Q: What surface of the DUF4352 domain-containing protein from Actinomycetes does this nanobody cover?

The target sequence is MPDVSACKGLAAIALGMSALTACGSEPNETSPAPSDTSPSTSRTNTTTPGAPPGAKVLGTPRKGQPFTLTTTYTDTPEPTKLQITVTSVTCGKPLDKSVLAYAASSIGTSTPTPKPESGKQYCVVVLDTVNIGNREIIWDTTDTVSLNVGATRYTQSQDDANHAGDYGQYLASKGRTGPSFGLNPGSKGPAPGVFQIPAGSTPSTLWVTSGTAIETIDGIEPGYLVKLS

The starting nanobody is EVQLVESGGGLVQAGGSLRLSCAASGSTVSNQKMGWYRQAPGKQRVVVASIFPNDITYYSNSVKGRFTISRDNAKNTVYLQMNSLKPEDTAVYYCWLIVKKKGLYWGQGTQVTVSS

Folding the sequences together gives this model.
Amino acid sequence: MPDVSACKGLAAIALGMSALTACGSEPNETSPAPSDTSPSTSRTNTTTPGAPPGAKVLGTPRKGQPFTLTTTYTDTPEPTKLQITVTSVTCGKPLDKSVLAYAASSIGTSTPTPKPESGKQYCVVVLDTVNIGNREIIWDTTDTVSLNVGATRYTQSQDDANHAGDYGQYLASKGRTGPSFGLNPGSKGPAPGVFQIPAGSTPSTLWVTSGTAIETIDGIEPGYLVKLS
Amino acid sequence: EVQLVESGGGLVQAGGSLRLSCAASGSTVSNQKMGWYRQAPGKQRVVVASIFPNDITYYSNSVKGRFTISRDNAKNTVYLQMNSLKPEDTAVYYCWLIVKKKGLYWGQGTQVTVSS
Repeated sequence: MPDVSACKGLAAIALGMSALTACGSEPNETSPAPSDTSPSTSRTNTTTPGAPPGAKVLGTPRKGQPFTLTTTYTDTPEPTKLQITVTSVTCGKPLDKSVLAYAASSIGTSTPTPKPESGKQYCVVVLDTVNIGNREIIWDTTDTVSLNVGATRYTQSQDDANHAGDYGQYLASKGRTGPSFGLNPGSKGPAPGVFQIPAGSTPSTLWVTSGTAIETIDGIEPGYLVKLS
Repeated sequence: EVQLVESGGGLVQAGGSLRLSCAASGSTVSNQKMGWYRQAPGKQRVVVASIFPNDITYYSNSVKGRFTISRDNAKNTVYLQMNSLKPEDTAVYYCWLIVKKKGLYWGQGTQVTVSS
């Protein structure tokens, strides 16, 4: 009986309420003292569907709630700060024909009617962005965002990224120039994304990394898990 | 210190081709986000092409199908192959690089002039 062994010293008080102090019930025993303590026990209880495995989840805002990506640079003391709000997630519709027509006319081709891959649907995501820092930011959704159905994460293919770019160009032609064009301090603009997910499914979350990509040479970067419901 | 040096600009007739180079020092180009912007006389700087860590590329509509961005990790260089050049492509072309935790860096620019 392990516990008994641990308690045997404890005598005096133990007799009336001995089990109290002598048996460090589990608290911690083992205490890890501070708790901080065991690093190995850190966030074991924070596994979250839609977050990349091993990623640190910086927050779980809802659609419509702003959050801030902060990046610190070693070459200058001022961090970049990009405030993001997910304002729109639209699935199950064709890509916007005004966007497609604008892109086609800009390169002198007929307007295409792209279709999702078999068994998939398009989702168009719009993130409003504001540069609240003191440095120019270049940012887009191409490799920084995943759209998730439960634990399954969907990223942009080459064709999806091309369509997202077409949305960004169209919005810029209407005076809404986004961060993929460079966003000066105090300026704002939309960052569109295009994804394909299983037809008939409903996305549950959006992952937005605070890194330069979801995965970099340092591994999986931290990020925000945006709740879409 | 991270530095970017563009080269390969010049004067070319419409329909011609040029290849721009952006040599990086102080950081690798592999697995980094890089791209090209251009600034025409009297206009704001605009996007031309980008290459991402996952090798997805992006092209502005005005150059899609004519320009190709690529990188050579062994030479630590990013390229912009420009074909079927038009007078509207006349601009100073700038490369840029985002280095994780270091910052956003710009080259000095290289002039491209397309005569009709």

A: It covers acidic loops, a hydrophobic patch at target Ile138 and Phe181, and a helical face around target Gly165 and Gln169. Numbering is sequential along each chain, not by an antibody scheme. All structures and outcomes here are computed, and none is measured. Each variant is compared with the parent, the best design so far.

Q: What does Asn31Tyr + Thr57Ser do? In CDR1, Asn31 grazes target Ile217; in CDR2, Thr57's backbone hydrogen-bonds to target Gln158.

A: Predicted affinity is essentially unchanged, so the parent stays. The pose shifts and Tyr31 finds no steady partner. Ser57 keeps the backbone bond, which presumably needs no threonine methyl.

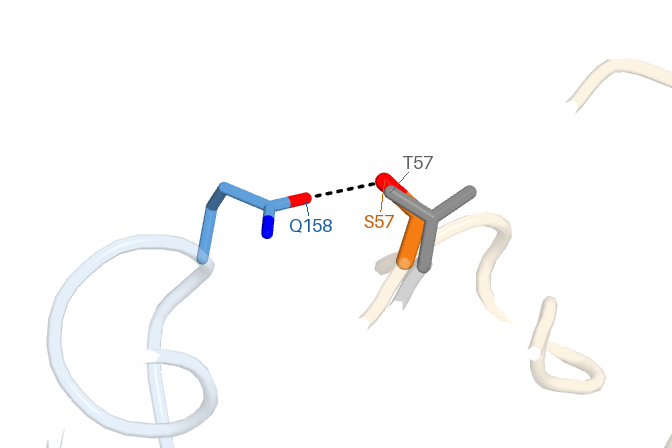
Thr57Ser beside target Gln158, with the old side chain gray, the new one orange and target residues blue. The close-ups each come from a single predicted structure, whose polar contacts are dashed; the text counts only contacts that most of the models share.

Q: And Ile56Tyr + Tyr58Asn + Ile98Leu? Ile56 rests on target Thr142, Tyr58 lies on Gly165 and hydrogen-bonds to Gln169, and CDR3's Ile98 brushes Ile138 and Thr212.

A: This variant scores below the parent. Tyr56 meets target Ser157 and Gln158, and Leu98 meets Thr212, but Asn58 makes only glancing contacts and binder Asn61 leaves target Ser106. Losing the ring against the helix may contribute.

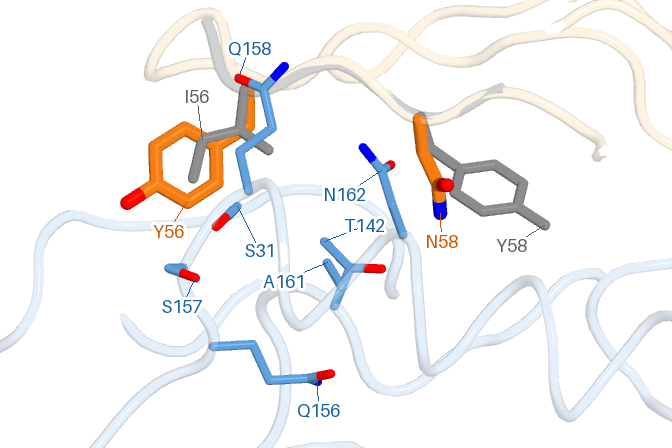
Ile56Tyr + Tyr58Asn near target Thr142, Ser157, Gln158 and Asn162, with the old binder laid onto the new pose.

Q: CDR2's Phe52 sits against target Asp140, Thr142 and Asp143. How does Phe52Gln + Thr57Ser fare?

A: Predicted affinity decreases. The pose shifts, Gln52 keeps Thr142 and Asp143 but not Asp140, and binder Asn61 again leaves target Ser106. Ser57 holds its backbone bond and seemed tolerated earlier, so glutamine is the likelier cause.

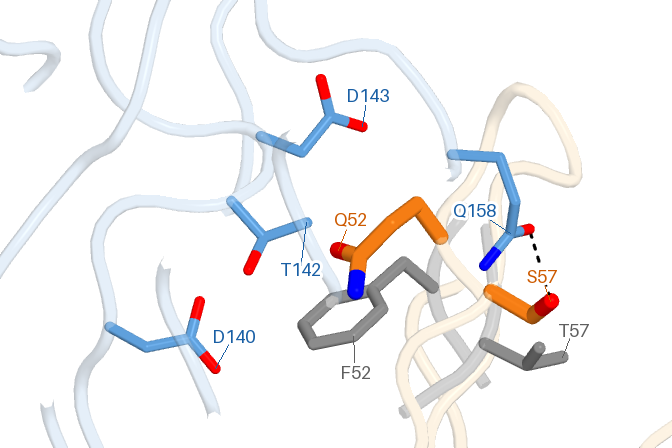
Phe52Gln + Thr57Ser with target Asp140, Thr142, Asp143 and Gln158.

Q: What about Asp55Glu + Thr57Asn + Tyr58Ser? Asp55 skims target Gln158, next to Thr57's backbone bond and Tyr58's helix contacts.

A: Predicted affinity is lower. Glu55 still only skims Gln158, Asn57 loses the hydrogen bond, and Ser58 has no stable contact. Either loss could weaken CDR2's hold on the helix.

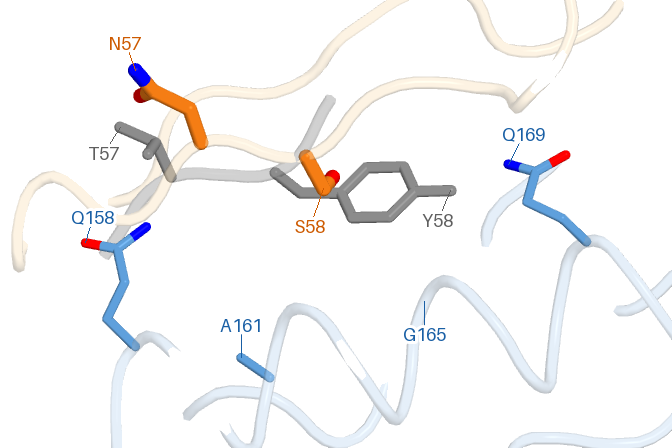
Thr57Asn + Tyr58Ser near target Gln158, Ala161, Gly165 and Gln169.

Q: Take Asn54His + Lys101Thr + Leu104Lys. Asn54 lightly touches target Asp143; in CDR3, Lys101's backbone bonds to Thr74 and Leu104 leans on Ile138.

A: It scores below the parent. The binder adopts a different pose, with Thr101's backbone bonding to target Gln169, Lys104 touching Thr142 and forming a salt bridge with Asp143, and His54 unengaged. These contacts apparently do not make up for the original CDR3 placement.

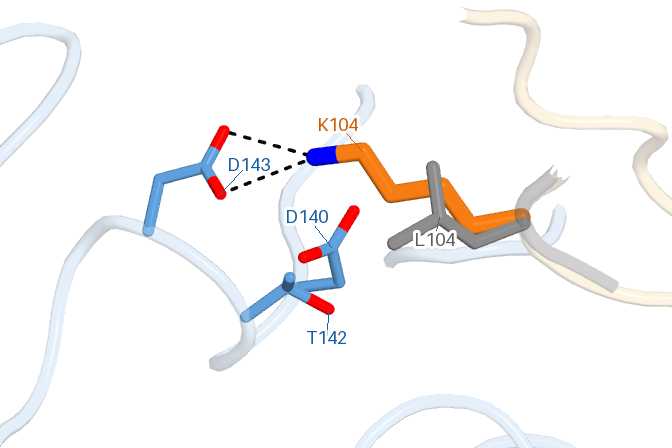
Leu104Lys near target Asp140, Thr142 and Asp143, with the old binder laid onto the new pose.

Q: How about Asn54Gln + Tyr58Ser + Leu104Thr, at positions facing target Asp143, the Gly165 helix and Ile138 respectively?

A: Predicted affinity decreases sharply. No reliable pose emerges, so new contacts cannot be read. Shrinking two packing side chains at once may remove too much buried surface.

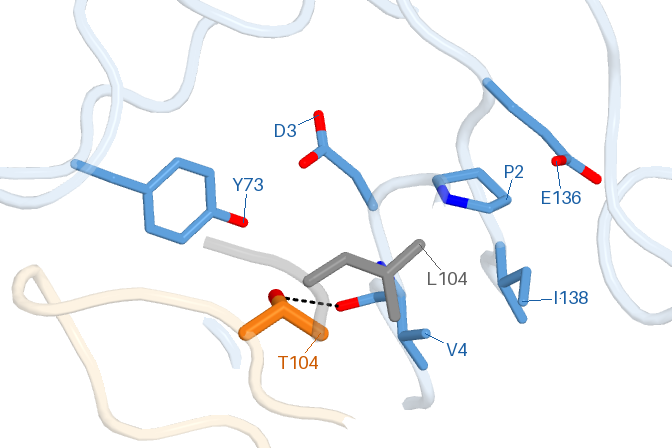
Leu104Thr near target Tyr73, Glu136 and Ile138.

Q: Asp55 and Thr57 face target Gln158, and Lys101 pairs with target Thr74. What comes of Asp55Tyr + Thr57Glu + Lys101Gly?

A: The variant scores far below the parent. Its placement is too uncertain to explain why, though glycine might loosen a loop that binds through its backbone.

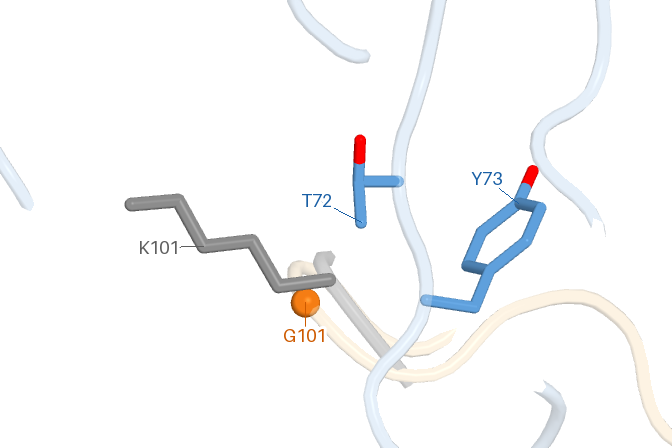
Lys101Gly near target Thr72 and Tyr73, with the variant laid onto the parent's pose.

Q: What does Ile56Tyr do alone, replacing the side chain on target Thr142?

A: Predicted affinity is much lower, and no dependable pose forms. This edit is harmful by itself, perhaps because the ring fits poorly where compact isoleucine sits. Tyr56 did find a pose alongside Asn58 and Leu98, so its fit may depend on its neighbours.

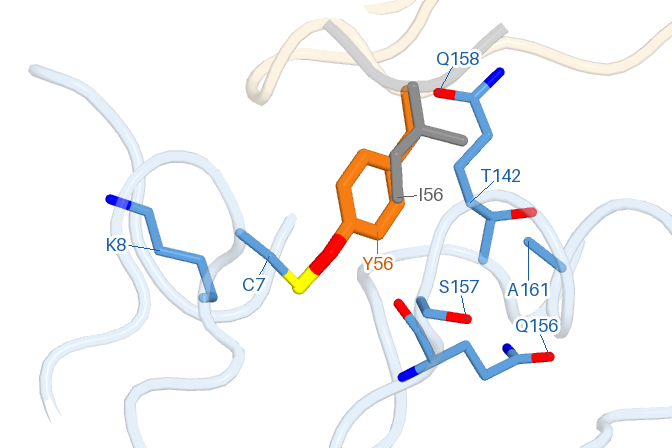
Ile56Tyr near target Thr142, Gln156, Ser157 and Gln158.

Q: Consider Phe52Lys + Pro53Arg + Lys100Arg. Phe52 covers target Asp140, Thr142 and Asp143, and Pro53 brushes Asp143 and Ala213. CDR3's Lys100 lies along Thr212 and Thr216, with salt bridges to Asp218 and Glu221.

A: Predicted affinity increases, and this variant becomes the parent. In a shifted pose, Lys52 forms a salt bridge with target Asp140 while still touching Thr142 and Asp143. Arg53 grazes Asp143, Glu215 and Thr216. Arg100 keeps both salt bridges and hydrogen-bonds to Thr216. Added positive charge plausibly suits these acidic loops, but no single edit can take the credit.

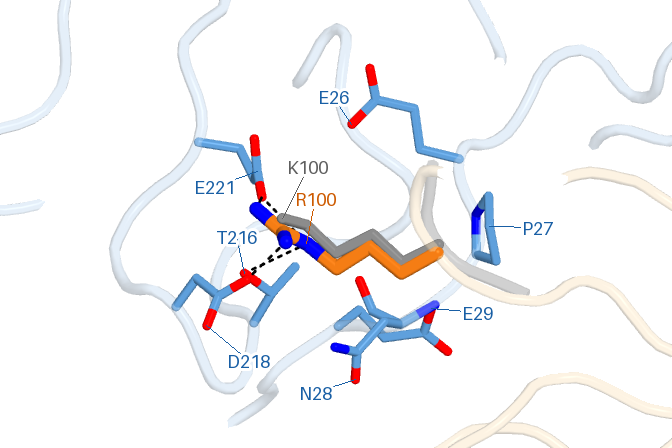
Lys100Arg with target Thr216, Asp218 and Glu221, the old binder laid onto the new pose.

Q: What follows from Gln32His + Asn54Glu + Arg100Lys? Gln32 and Asn54 have no steady partners in this parent, while Arg100 engages target Thr216, Asp218 and Glu221.

A: There is a large decrease in predicted affinity. His32 and Glu54 remain unengaged, the pose shifts, and Lys100 pairs with target Glu215 instead. Binder Lys101 gains target Ile214, but Lys52 and Ile56 leave Thr142, and Ile56 also leaves Gln158. Glu54 may be repelled by the acidic surface, though the edits are not separated.

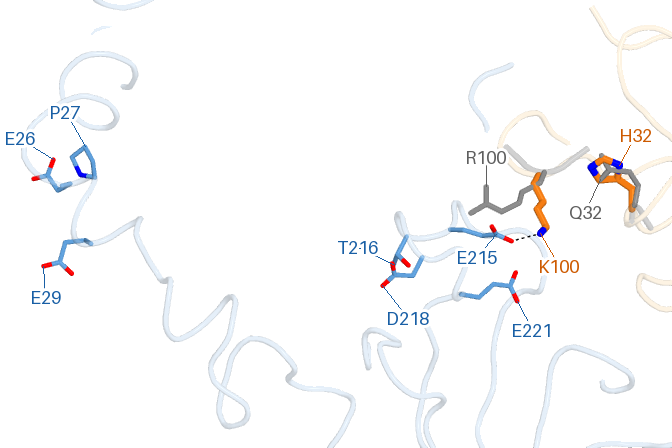
Gln32His + Arg100Lys, with target Glu215, Thr216, Asp218 and Glu221.

Q: And Arg100Leu alone, replacing the partner of target Asp218 and Glu221?

A: It scores about level with the parent and is not kept. In a shifted pose, Leu100 and Arg53 rest on target Thr216 and Lys101 takes over the bridge to Asp218, while binder Arg45 loses its bridge to target Glu136. The charge at 100 seems dispensable here, perhaps because a neighbour substitutes.

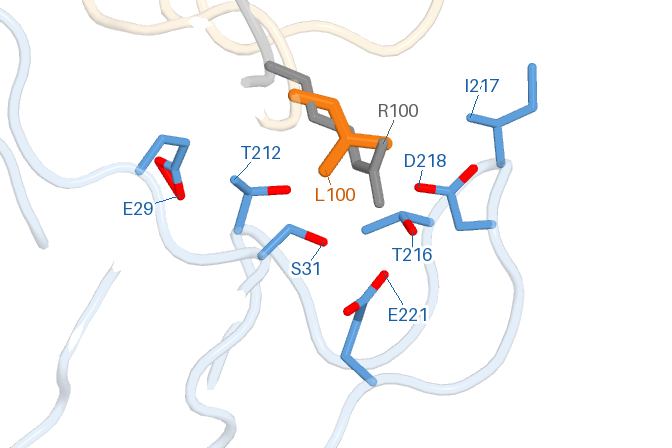
Arg100Leu near target Thr216, Asp218 and Glu221.

Q: Ile98 only just reaches target Tyr73 and Thr212. What does Ile98His change?

A: Predicted affinity hardly moves, and the parent stays. With a shift in pose, His98 packs against both residues and hydrogen-bonds to Tyr73. The cost of taking a polar ring out of water may offset those contacts.

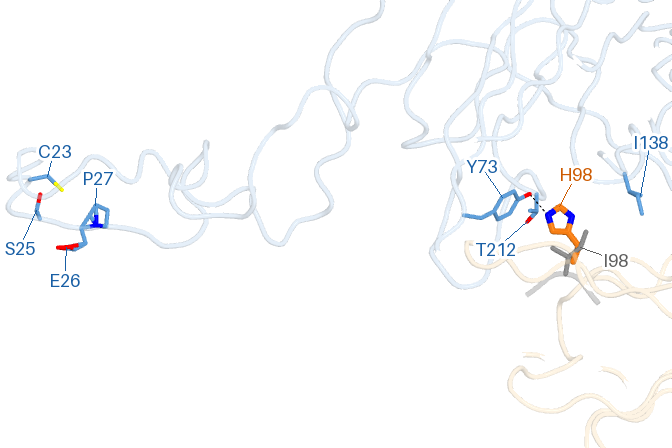
Ile98His with target Tyr73, Ile138 and Thr212.

Q: What about Ile56Asp + Ile98Ala? Ile56 now nestles against target Thr142 and Gln158, and Ile98 lies lightly on Tyr73 and Thr212.

A: This one scores far below the parent. No trustworthy pose is found. Aspartate would replace nonpolar packing with negative charge near an acidic loop, a plausible penalty, although Ala98 may contribute.

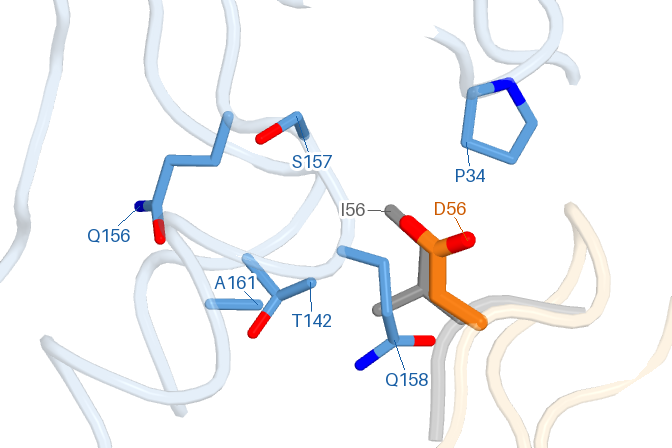
Ile56Asp near target Thr142, Ser157 and Gln158, with the variant laid onto the parent's pose.

Q: Tyr58 lies on target Gly165 and hydrogen-bonds to Gln169. How does Tyr58Phe do?

A: It scores above the parent and replaces it. The pose shifts, Phe58 packs against Gly165 and Gln169 without the hydrogen bond, and binder Arg53 settles on target Thr216. Glycine leaves a flat patch of helix that a ring can cover, so the ring probably matters more than the hydroxyl. That also fits the lower scores of variants with asparagine or serine here.

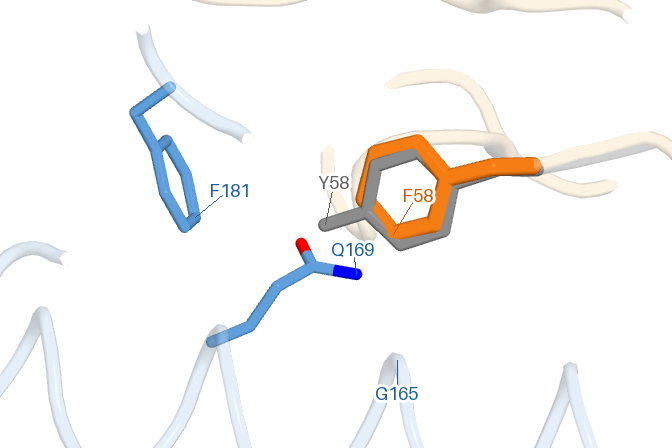
Tyr58Phe with target Gly165, Gln169 and Phe181.

Q: In CDR3, Val99 brushes target Tyr73, and Tyr105 touches and hydrogen-bonds to Asp75. What does Val99Thr + Tyr105Lys do?

A: Predicted affinity is higher, making this the new parent. Thr99 still just brushes Tyr73, and Lys105 has no lasting contact. The gains appear nearby: binder Lys101 packs against target Asp75 and pairs with it backbone to backbone, while Lys102's backbone bonds to target Arg135. The loop may seat better, but which edit is responsible is unclear.

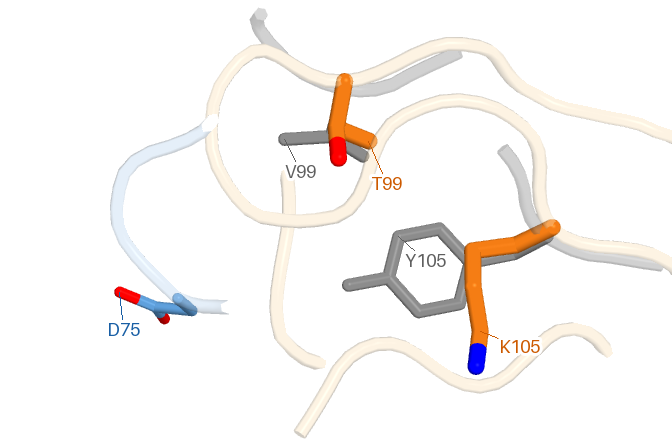
Val99Thr + Tyr105Lys with target Asp75.

Q: How does Arg53Pro + Arg100Leu + Lys101Leu compare? Arg53 lies on target Ala213 and Thr216, its backbone bonded to Asp143. Arg100 bonds to the Thr72 and Thr74 backbones and bridges to Asp218 and Glu221, and Lys101 pairs with Asp75.

A: Predicted affinity decreases. The leucines keep the backbone pairing with Thr74 and Asp75, and Leu100 meets Ala213 and Ile214, but both salt bridges go and Pro53 merely grazes Asp143. Binder Lys52 gains target Asp143, yet Lys52 and Ile56 leave Thr142, and Lys33 loses its bond to Thr212. Removing three positive charges may cost more than removing one, since Lys101 can no longer substitute for Arg100.

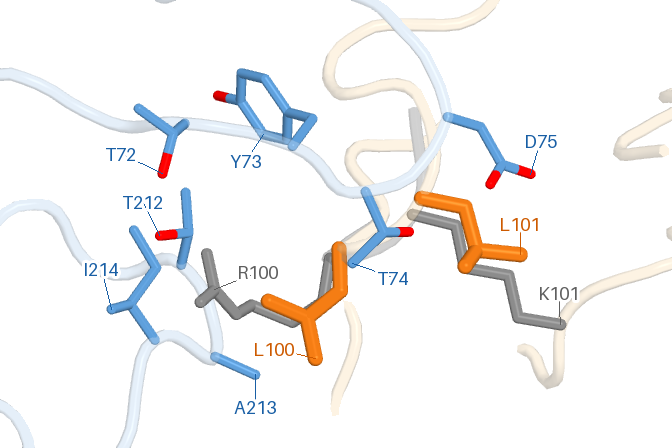
Arg100Leu + Lys101Leu with target Thr72, Thr74, Asp75, Ala213 and Ile214.

Q: Which design is best overall?

A: The one carrying Phe52Lys + Pro53Arg + Tyr58Phe + Val99Thr + Lys100Arg + Tyr105Lys. Its predicted affinity is far higher than the start's, and its interface is modelled with confidence.

Its sequence is EVQLVESGGGLVQAGGSLRLSCAASGSTVSNQKMGWYRQAPGKQRVVVASIKRNDITFYSNSVKGRFTISRDNAKNTVYLQMNSLKPEDTAVYYCWLITRKKGLKWGQGTQVTVSS

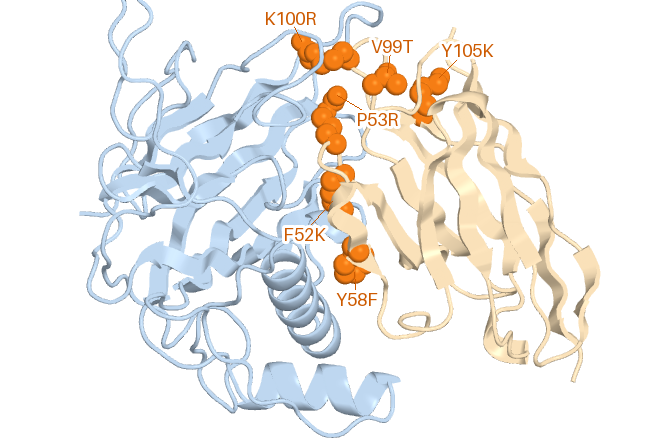
The final complex, with the target pale blue, the binder pale orange and side chains that differ from the start as orange spheres.

Q: What does this target want from a binder?

A: The predictions favor positive side chains facing its acidic loops: binder Lys33 at target Asp143, Arg45 at Glu136, Lys52 at Asp140, and Arg100 at Asp218 and Glu221, with Arg53 lying along Ala213 and Thr216. Position 100 tolerates leucine while nearby positive charges remain. Binder Lys64 adds a salt bridge to target Asp166 on the helix.

They also favor nonpolar packing: phenylalanine at binder 58 over target Gly165 and Gln169, and isoleucine at 56 against Thr142. Binder Tyr37, Val47, Trp96, Leu104 and Trp106 cover the target's Ile138 and Phe181 patch, though of these only Leu104 is varied. Backbone hydrogen bonds join binder 57 to target Gln158, and binder 100 and 101 to target Thr74 and Asp75.

The clearest thing to avoid is tyrosine at 56. On weaker evidence from combined edits, the predictions also disfavor small polar residues at 58, polar residues at 104, acidic residues at 54 or 56, and removing several positive charges together. An extra hydrogen bond does not by itself raise predicted affinity, as His98 and Tyr58 both show.